A binder for this site on endoribonuclease YbeY, from Chlamydia trachomatis serovar L2b, faces a mixed chemical problem. Aromatic and aliphatic side chains lie among carboxylates and exposed backbone groups, so covering the greasy parts risks stripping water from polar atoms that then need new partners.

The target sequence: MLILDRSSPQIFISNEQQDVSIDLQSAQRLVVLFLELQKVSTDQVYVYFLDDTALAQLHDEQFSDPSLTDTITLPIDKPGIASFPHVLGEAFVSPKAAMRFLEQYTEDQLYHEISRYVVHSLLHMLGYDDQTDEDKRIMQEQEDVSLSFLAEHQALLRPAV

The starting 63-residue minibinder: MDPRFFSARMKALMRKLARQLEFLRDNPDGEDAEEVFEFAIETARDIVEHYDRGGINAKLKAR

Predicted starting complex, target first:
């Protein structure tokens, strides 16, 4: 039997911060629908919501830069390669960074921006980059398309119940 | 980078290997066993290679 017969991915969500409540099932749904929109097959995706201290520590350990960042992405297995389990990657996201970026916001605006951070990391796992101005424009376009689709399907992040 | 510090990639590869070995333990006579065994060897080689190169995370992205 083929080990690449994937019926559905496992989406591992770990909320390791207290600044913003996050419904873990809404985060799982976001990733599943993103993968469906992008037509990507994988076995596992990991998303970590971290506080500033933890994310800055990871930033320092991995980049020798202790400054604040809003996301870190670790791509693991490229889309389409044979692997078991196929692990698309790990996203490390700061909800507090969205609060700082927005400064003033409705609840919907806050969760939309945090959802953008998750989508941004997922797009990196697919091979999108944002190093050049053209890459940034393409990344922004893909973020907007993905977020519009997710909003239409009630799959943006939500506060914990 | 001091190899005593686990990189994010090292941790992810070790988790992947553990999952592969658990699958093999739980499915020793499965049709997939030979293929999963080869993936586990590849993962183990990736771990050693990453360690030997000082834990460089060439694919990490930060915003």
């Amino acid at each position: 039997m083929l080990i690449l017969d994937r019926s559905s991915p496992q989406i591992f969500i770990s909320n390791e911060q207290q600044d913003v409540s996050i419904d873990l099932q809404s985060a799982q749904r976001l990733v599943v629908l993103f993968l469906e929109l992008q037509k990507v097959s994988t076995d596992q995706v990991y998303v970590y919501f971290l506080d500033d201290t933890a994310l800055a520590q990871l930033h320092d350990e991995q980049f020798s830069d202790p400054s604040l960042t809003d996301t870190i992405t670790l791509p693991i297995d490229k889309p389409g390669i044979a692997s078991f389990p196929h692990v698309l990657g790990e996203a490390f996201v700061s909800p507090k960074a969205a609060m700082r970026f927005l400064e003033q916001y409705t609840e919907d605006q806050l969760y939309h921006e945090i959802s953008r951070y998750v989508v941004h990391s997922l797009l990196h796992m697919l091979g999108y980059d944002d190093q050049t101005d053209e890459d940034k424009r393409i990344m922004q376009e893909q973020e907007d398309v993905s977020l519009s689709f997710l909003a239409e399907h009630q799959a943006l992040l939500r506060p914990a119940v | 980078m001091d190899p005593r510090f686990f990189s994010a990639r090292m941790k992810a590869l070790m988790r992947k290997l553990a999952r592969q070995l658990e699958f093999l333990r739980d499915n020793p006579d499965g049709e997939d066993a030979e293929e999963v065994f080869e993936f586990a060897i590849e993962t183990a080689r990736d771990i050693v290679e990453h360690y030997d190169r000082g834990g460089i995370n060439a694919k990490l992205k930060a915003r």

The binder meets the target with two helices and a short C-terminal strand. Each round makes one mutation in the template, meaning the best design so far. All structures and binding effects here are computed, and would need experiments to confirm them.

## Round 1: F39V

The F39V variant is predicted to bind worse than the template. Phe39, in the binder's second helix, rests against the target loop at Ala82, Ser83 and Phe84. Valine gives no reliable bound arrangement, so its contacts are unknown, but it is probably too short to cover that surface. Phe39 stays.

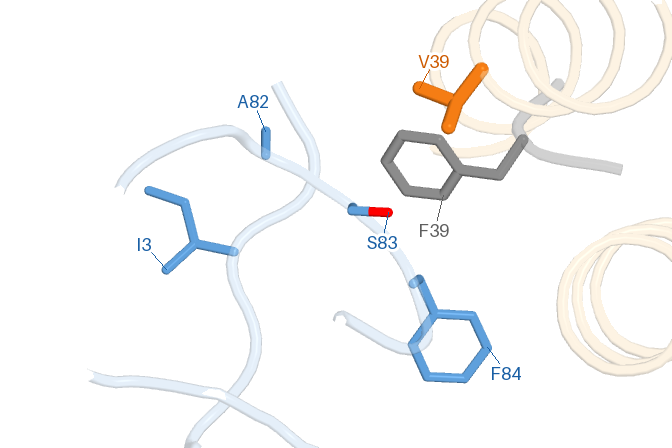
F39V beside target Ile3, Ala82, Ser83 and Phe84, with the old side chain gray, the new one orange and target residues blue. Throughout, dashed lines are the polar contacts of just the one model drawn; the description keeps to bonds found in a majority of the models.

## Round 2: Q20Y

With Q20Y in place, predicted binding falls far below the template's. Gln20, in the binder's first helix, hydrogen-bonds to the backbone of target Phe84. The variant cannot be placed with confidence. A rigid phenol likely cannot reproduce the amide's bond in the space available, and glutamine is retained.

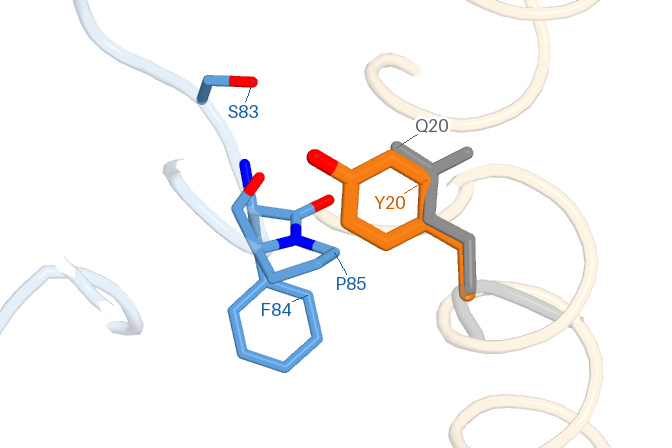
Q20Y, with the variant laid onto the earlier pose, near target Ser83, Phe84 and Pro85.

## Round 3: K61T

K61T, in the binder's strand, leaves computed binding about as it is. Threonine keeps the backbone pairing with target Thr73 and the contact with His124, but gives up lysine's salt bridge to Asp129. Binder Ala8 also loses its backbone hydrogen bond to target Gln62. The salt bridge seems to add little, as is common where water competes for the charges. The template keeps Lys61.

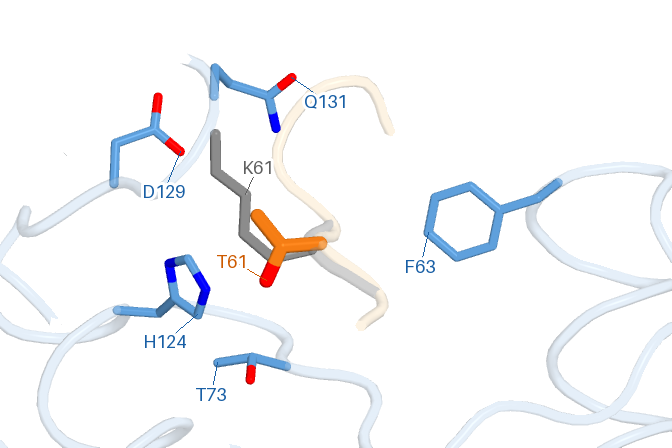
K61T with target Phe63, Thr73, His124, Asp129 and Gln131.

## Round 4: R19Q

Carrying R19Q, the binder is expected to bind far better than the template. Arg19, in the binder's first helix, simply leans on target Pro85. Glutamine keeps that contact and adds hydrogen bonds to target Gln44 and Tyr46. Trading an unpaired charge for a well-partnered amide plausibly explains the gain, which comes despite binder Ala8 losing its bond to target Gln62 and binder Ala12 easing off target Ile76. R19Q is carried forward.

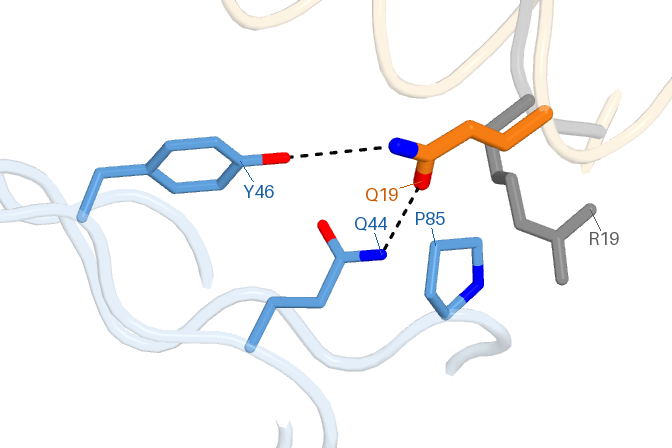
R19Q with target Gln44, Tyr46 and Pro85.

## Round 5: F6T

The short version for F6T: no real change in predicted binding. Position 6 lies in the binder's N-terminal loop, where phenylalanine and threonine both just graze target Gln62. The Ala8 and Ala12 contacts that the binder lost in round 4 return, without evident benefit. The template is unchanged.

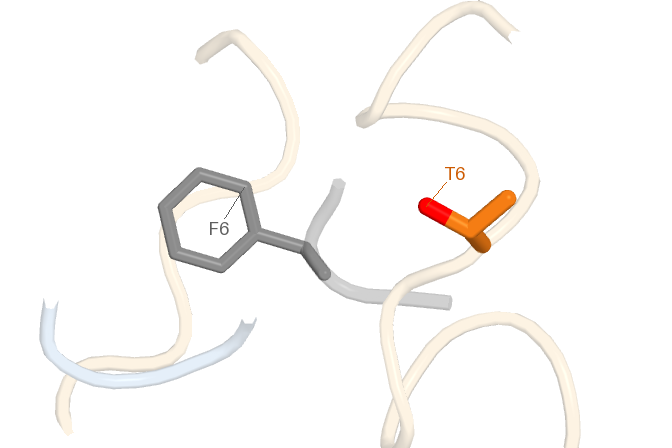
F6T, with the old binder laid onto the new pose and no target residue close enough to draw.

## Round 6: K16G

With K16G in place, the binder is modelled as binding far worse. Lys16, in its first helix, forms a salt bridge with target Asp77, hydrogen-bonds to Ser83 and lies against Pro85. No dependable complex emerges for glycine, which has no side chain for these jobs and may also loosen the helix. Lys16 stays.

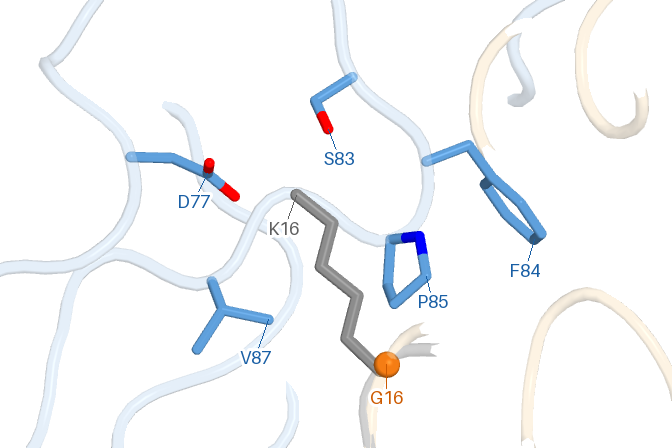
K16G, with the variant laid onto the earlier pose, near target Asp77, Ser83 and Pro85.

## Round 7: F6N

The F6N variant is predicted to bind about as well as the template. Asparagine, like phenylalanine, only brushes target Gln62, so the ring appears to contribute little. Binder Ala8 regains its backbone bond to Gln62, but the mutation is not kept.

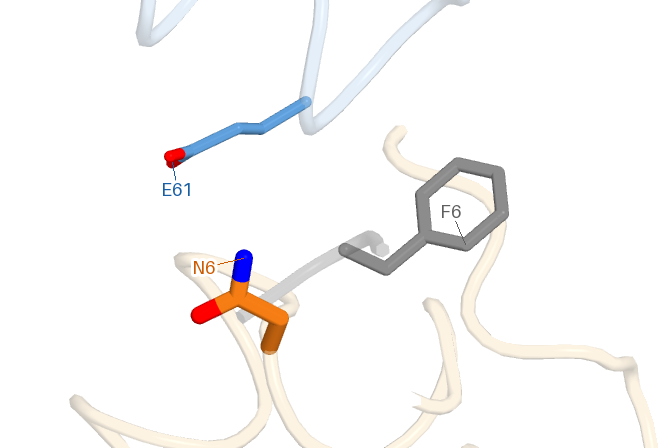
F6N, with the old binder laid onto the new pose, near target Glu61.

## Round 8: F6Q

With F6Q in place, the binder appears to match the template in computed binding. The longer amide still makes only glancing contact with target Gln62. Aromatic, hydroxyl and amide side chains all fare alike at this loop position, presumably because none engages the target closely. Phe6 remains.

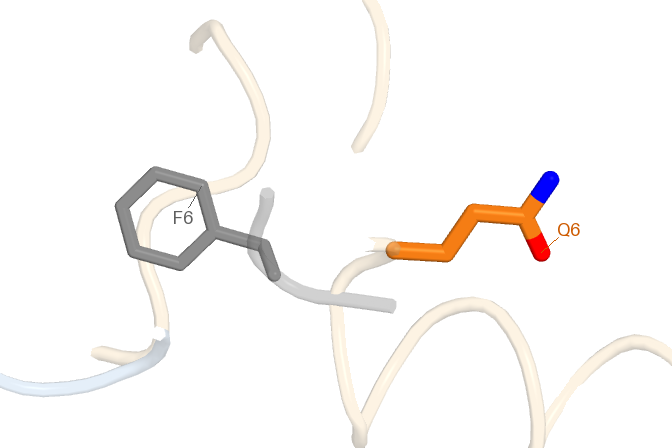
F6Q, with the old binder laid onto the new pose and no target residue within drawing range.

## Round 9: A12G

A12G, in the binder's first helix, weakens predicted binding. The template's alanine lightly touches target Leu74, Ile76 and Glu90, while glycine reaches only the last two. That small difference may not be the whole cause, since glycine also makes a helix more costly to form. Ala12 is retained.

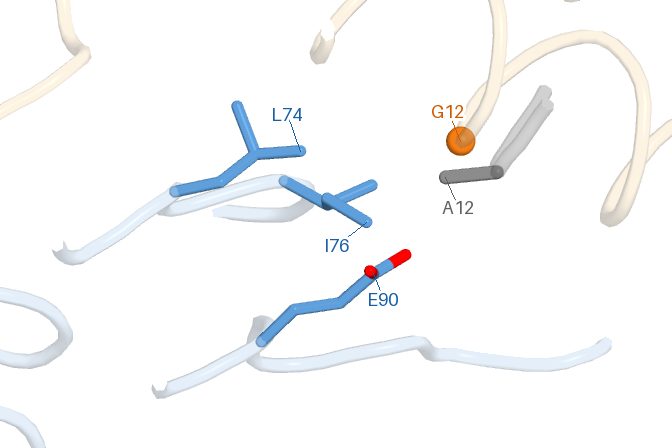
A12G with target Leu74, Ile76 and Glu90.

## Round 10: K16H

Carrying K16H, the binder is expected to bind far worse than the template. As with glycine, there is no trustworthy bound structure to inspect. Histidine is shorter than lysine and mostly uncharged at neutral pH, so it is unlikely to replace the links to target Asp77 and Ser83. Both substitutions suggest a need for positive charge on a long, flexible arm, and Lys16 stays.

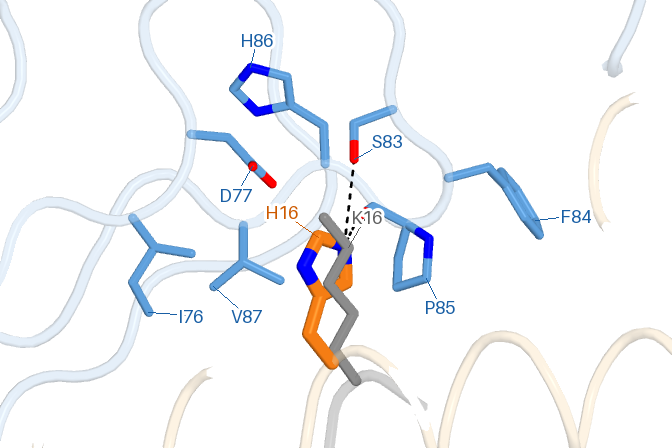
K16H among target residues including Asp77, Ser83, Phe84 and Pro85.

## Round 11: E31Q

For E31Q, the prediction is essentially unchanged binding. This residue sits in the loop between the binder's helices and has no lasting target contact as either acid or amide, which likely explains the indifference. The template keeps Glu31.

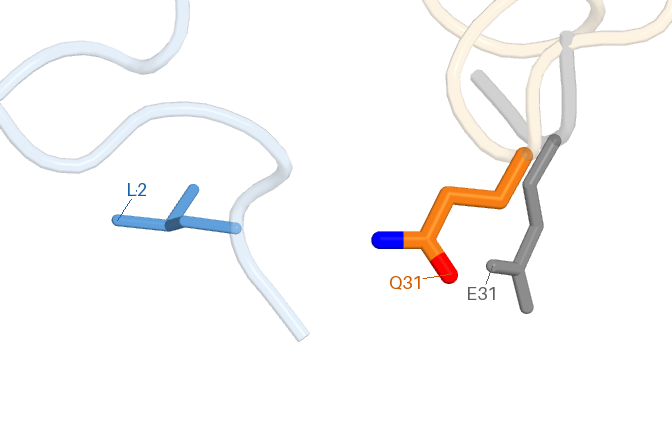
E31Q with target Leu2.

## Round 12: A8L

With A8L in place, modelled binding improves. Ala8, in the binder's first helix, hardly reaches target Leu74. Leucine nestles against target Leu58, Gln62 and Phe92, and its backbone hydrogen-bonds to Gln62. Burying more nonpolar surface is the likely benefit.

Elsewhere, binder Ala12 settles onto target Ile76, and binder Arg63 gains backbone pairing with target Asp70 and a hydrogen bond to His120. Binder Arg9 loses its bond to the target's Pro75 backbone. A8L joins R19Q in the template.

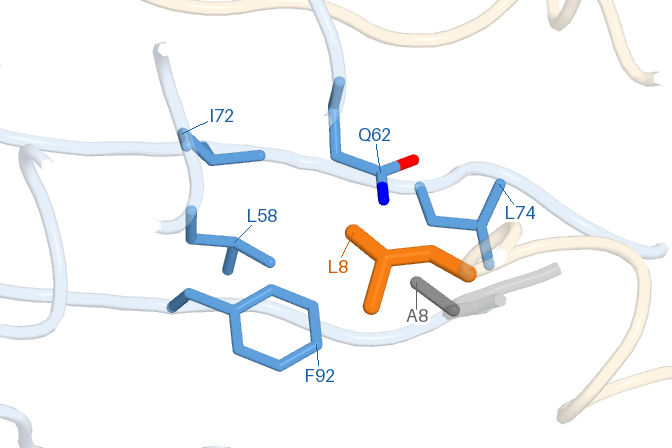
A8L with target Leu58, Gln62, Ile72, Leu74 and Phe92.

## Round 13: R9E

The R9E variant is predicted to bind about equally well. Arg9, in the binder's first helix, now only skims target Leu74, Pro75 and Ile76, and glutamate skims Leu74 alone. Binder Lys59 picks up contact with target Pro75 and a hydrogen bond to the Ile76 backbone. Either the charge at position 9 matters little or Lys59 compensates. Arg9 remains.

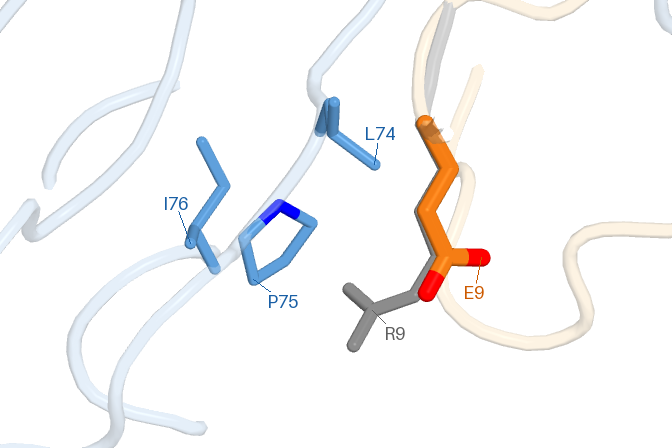
R9E with target Leu74, Pro75 and Ile76.

## Round 14: L8F

With L8F in place, computed binding falls far short of the template's. Phenylalanine still meets target Leu58 and Phe92, but loses leucine's packing and backbone bond with Gln62. Binder Arg63 also loses its backbone pairing with target Asp70, its hydrogen bond to His120 and its salt bridge with Glu143. The ring is probably too bulky or rigid for a space that alanine underfills, and may shift how the binder sits. Leu8 stays.

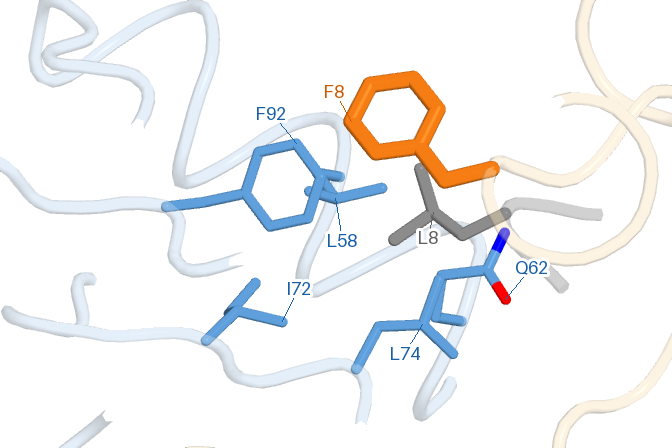
L8F with target Leu58, Gln62, Ile72, Leu74 and Phe92.

## Round 15: N57D

N57D, in the loop before the binder's strand, strengthens predicted binding. Asparagine and aspartate both make only marginal contact with target Leu74, so the local contacts do not explain the gain. Binder Arg9 recovers its hydrogen bond to the target's Pro75 backbone, which could reflect an indirect effect. N57D enters the template.

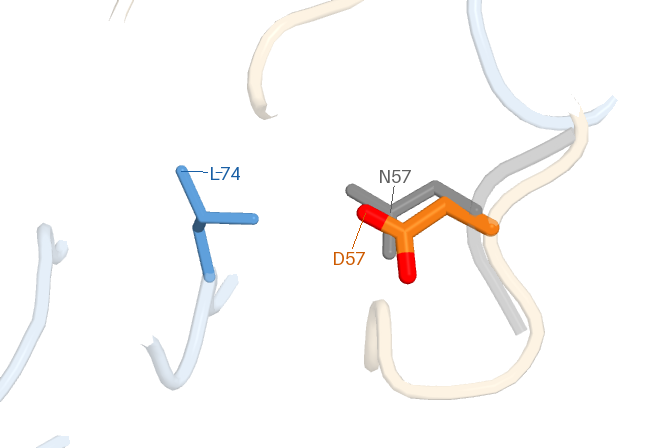
N57D with target Leu74.

## Round 16: R63N

Carrying R63N, the binder is expected to bind much like the template. Arg63 ends the binder's strand, with salt bridges to target Asp70 and Glu143 and a hydrogen bond to His120. Asparagine gives these up, along with packing against Asp70. It keeps the backbone bonds to target Thr69 and Thr71, still rests on His120, and adds backbone pairing with Asp70. As at position 61, the main chain seems to matter more than the charge. The template keeps Arg63.

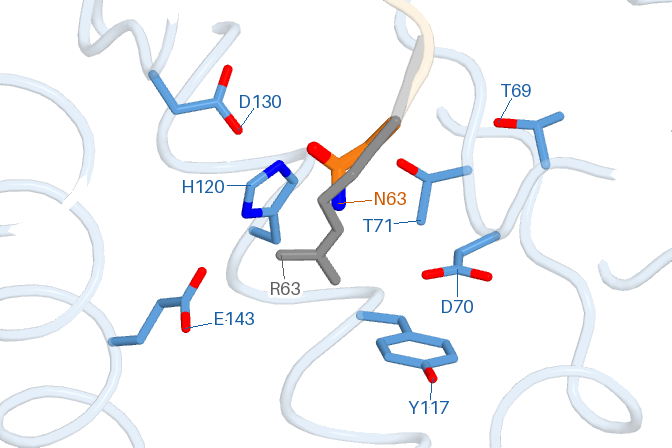
R63N among target residues including Thr69, Asp70, Thr71, His120 and Glu143.

## What the target wants

The best design of the series carries A8L, R19Q and N57D. Its interface is confidently modelled, and it is predicted to bind far better than the start.

Its sequence: MDPRFFSLRMKALMRKLAQQLEFLRDNPDGEDAEEVFEFAIETARDIVEHYDRGGIDAKLKAR

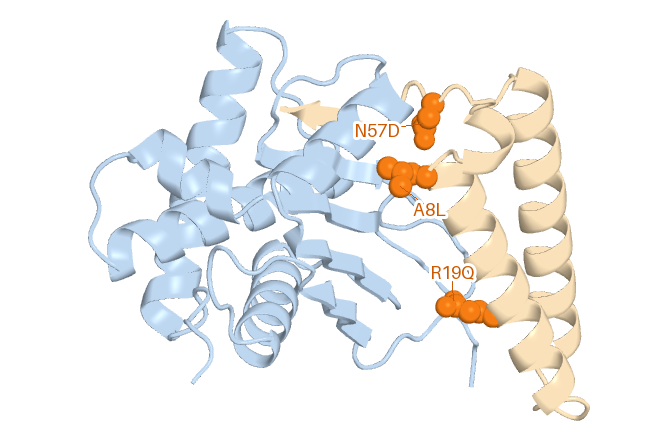
The whole final complex, with the target pale blue, the binder pale orange and the A8L, R19Q and N57D side chains as orange spheres.

The predictions favor a binder whose first helix carries much of the interface. They prefer a medium-sized aliphatic Leu8 against target Leu58 and Phe92, a long cationic Lys16 at target Asp77 and Ser83, and the amides of Gln19 and Gln20 for target Gln44, Tyr46 and the Phe84 backbone. On the second helix, Phe39 is preferred to valine for covering the target loop around Phe84. Binder Asp57 is also favored, for unclear reasons.

The binder's strand pairs with the target backbone at Thr71 and Thr73, and tolerates losing the charge at either position 61 or 63. Binder positions 6, 9 and 31 accept the substitutions tried. Binder Arg15 and Leu60 also sit in the interface, but their importance is untested. The predictions argue against aromatic bulk at positions 8 and 20, glycine at 12, and shorter, uncharged replacements for Lys16.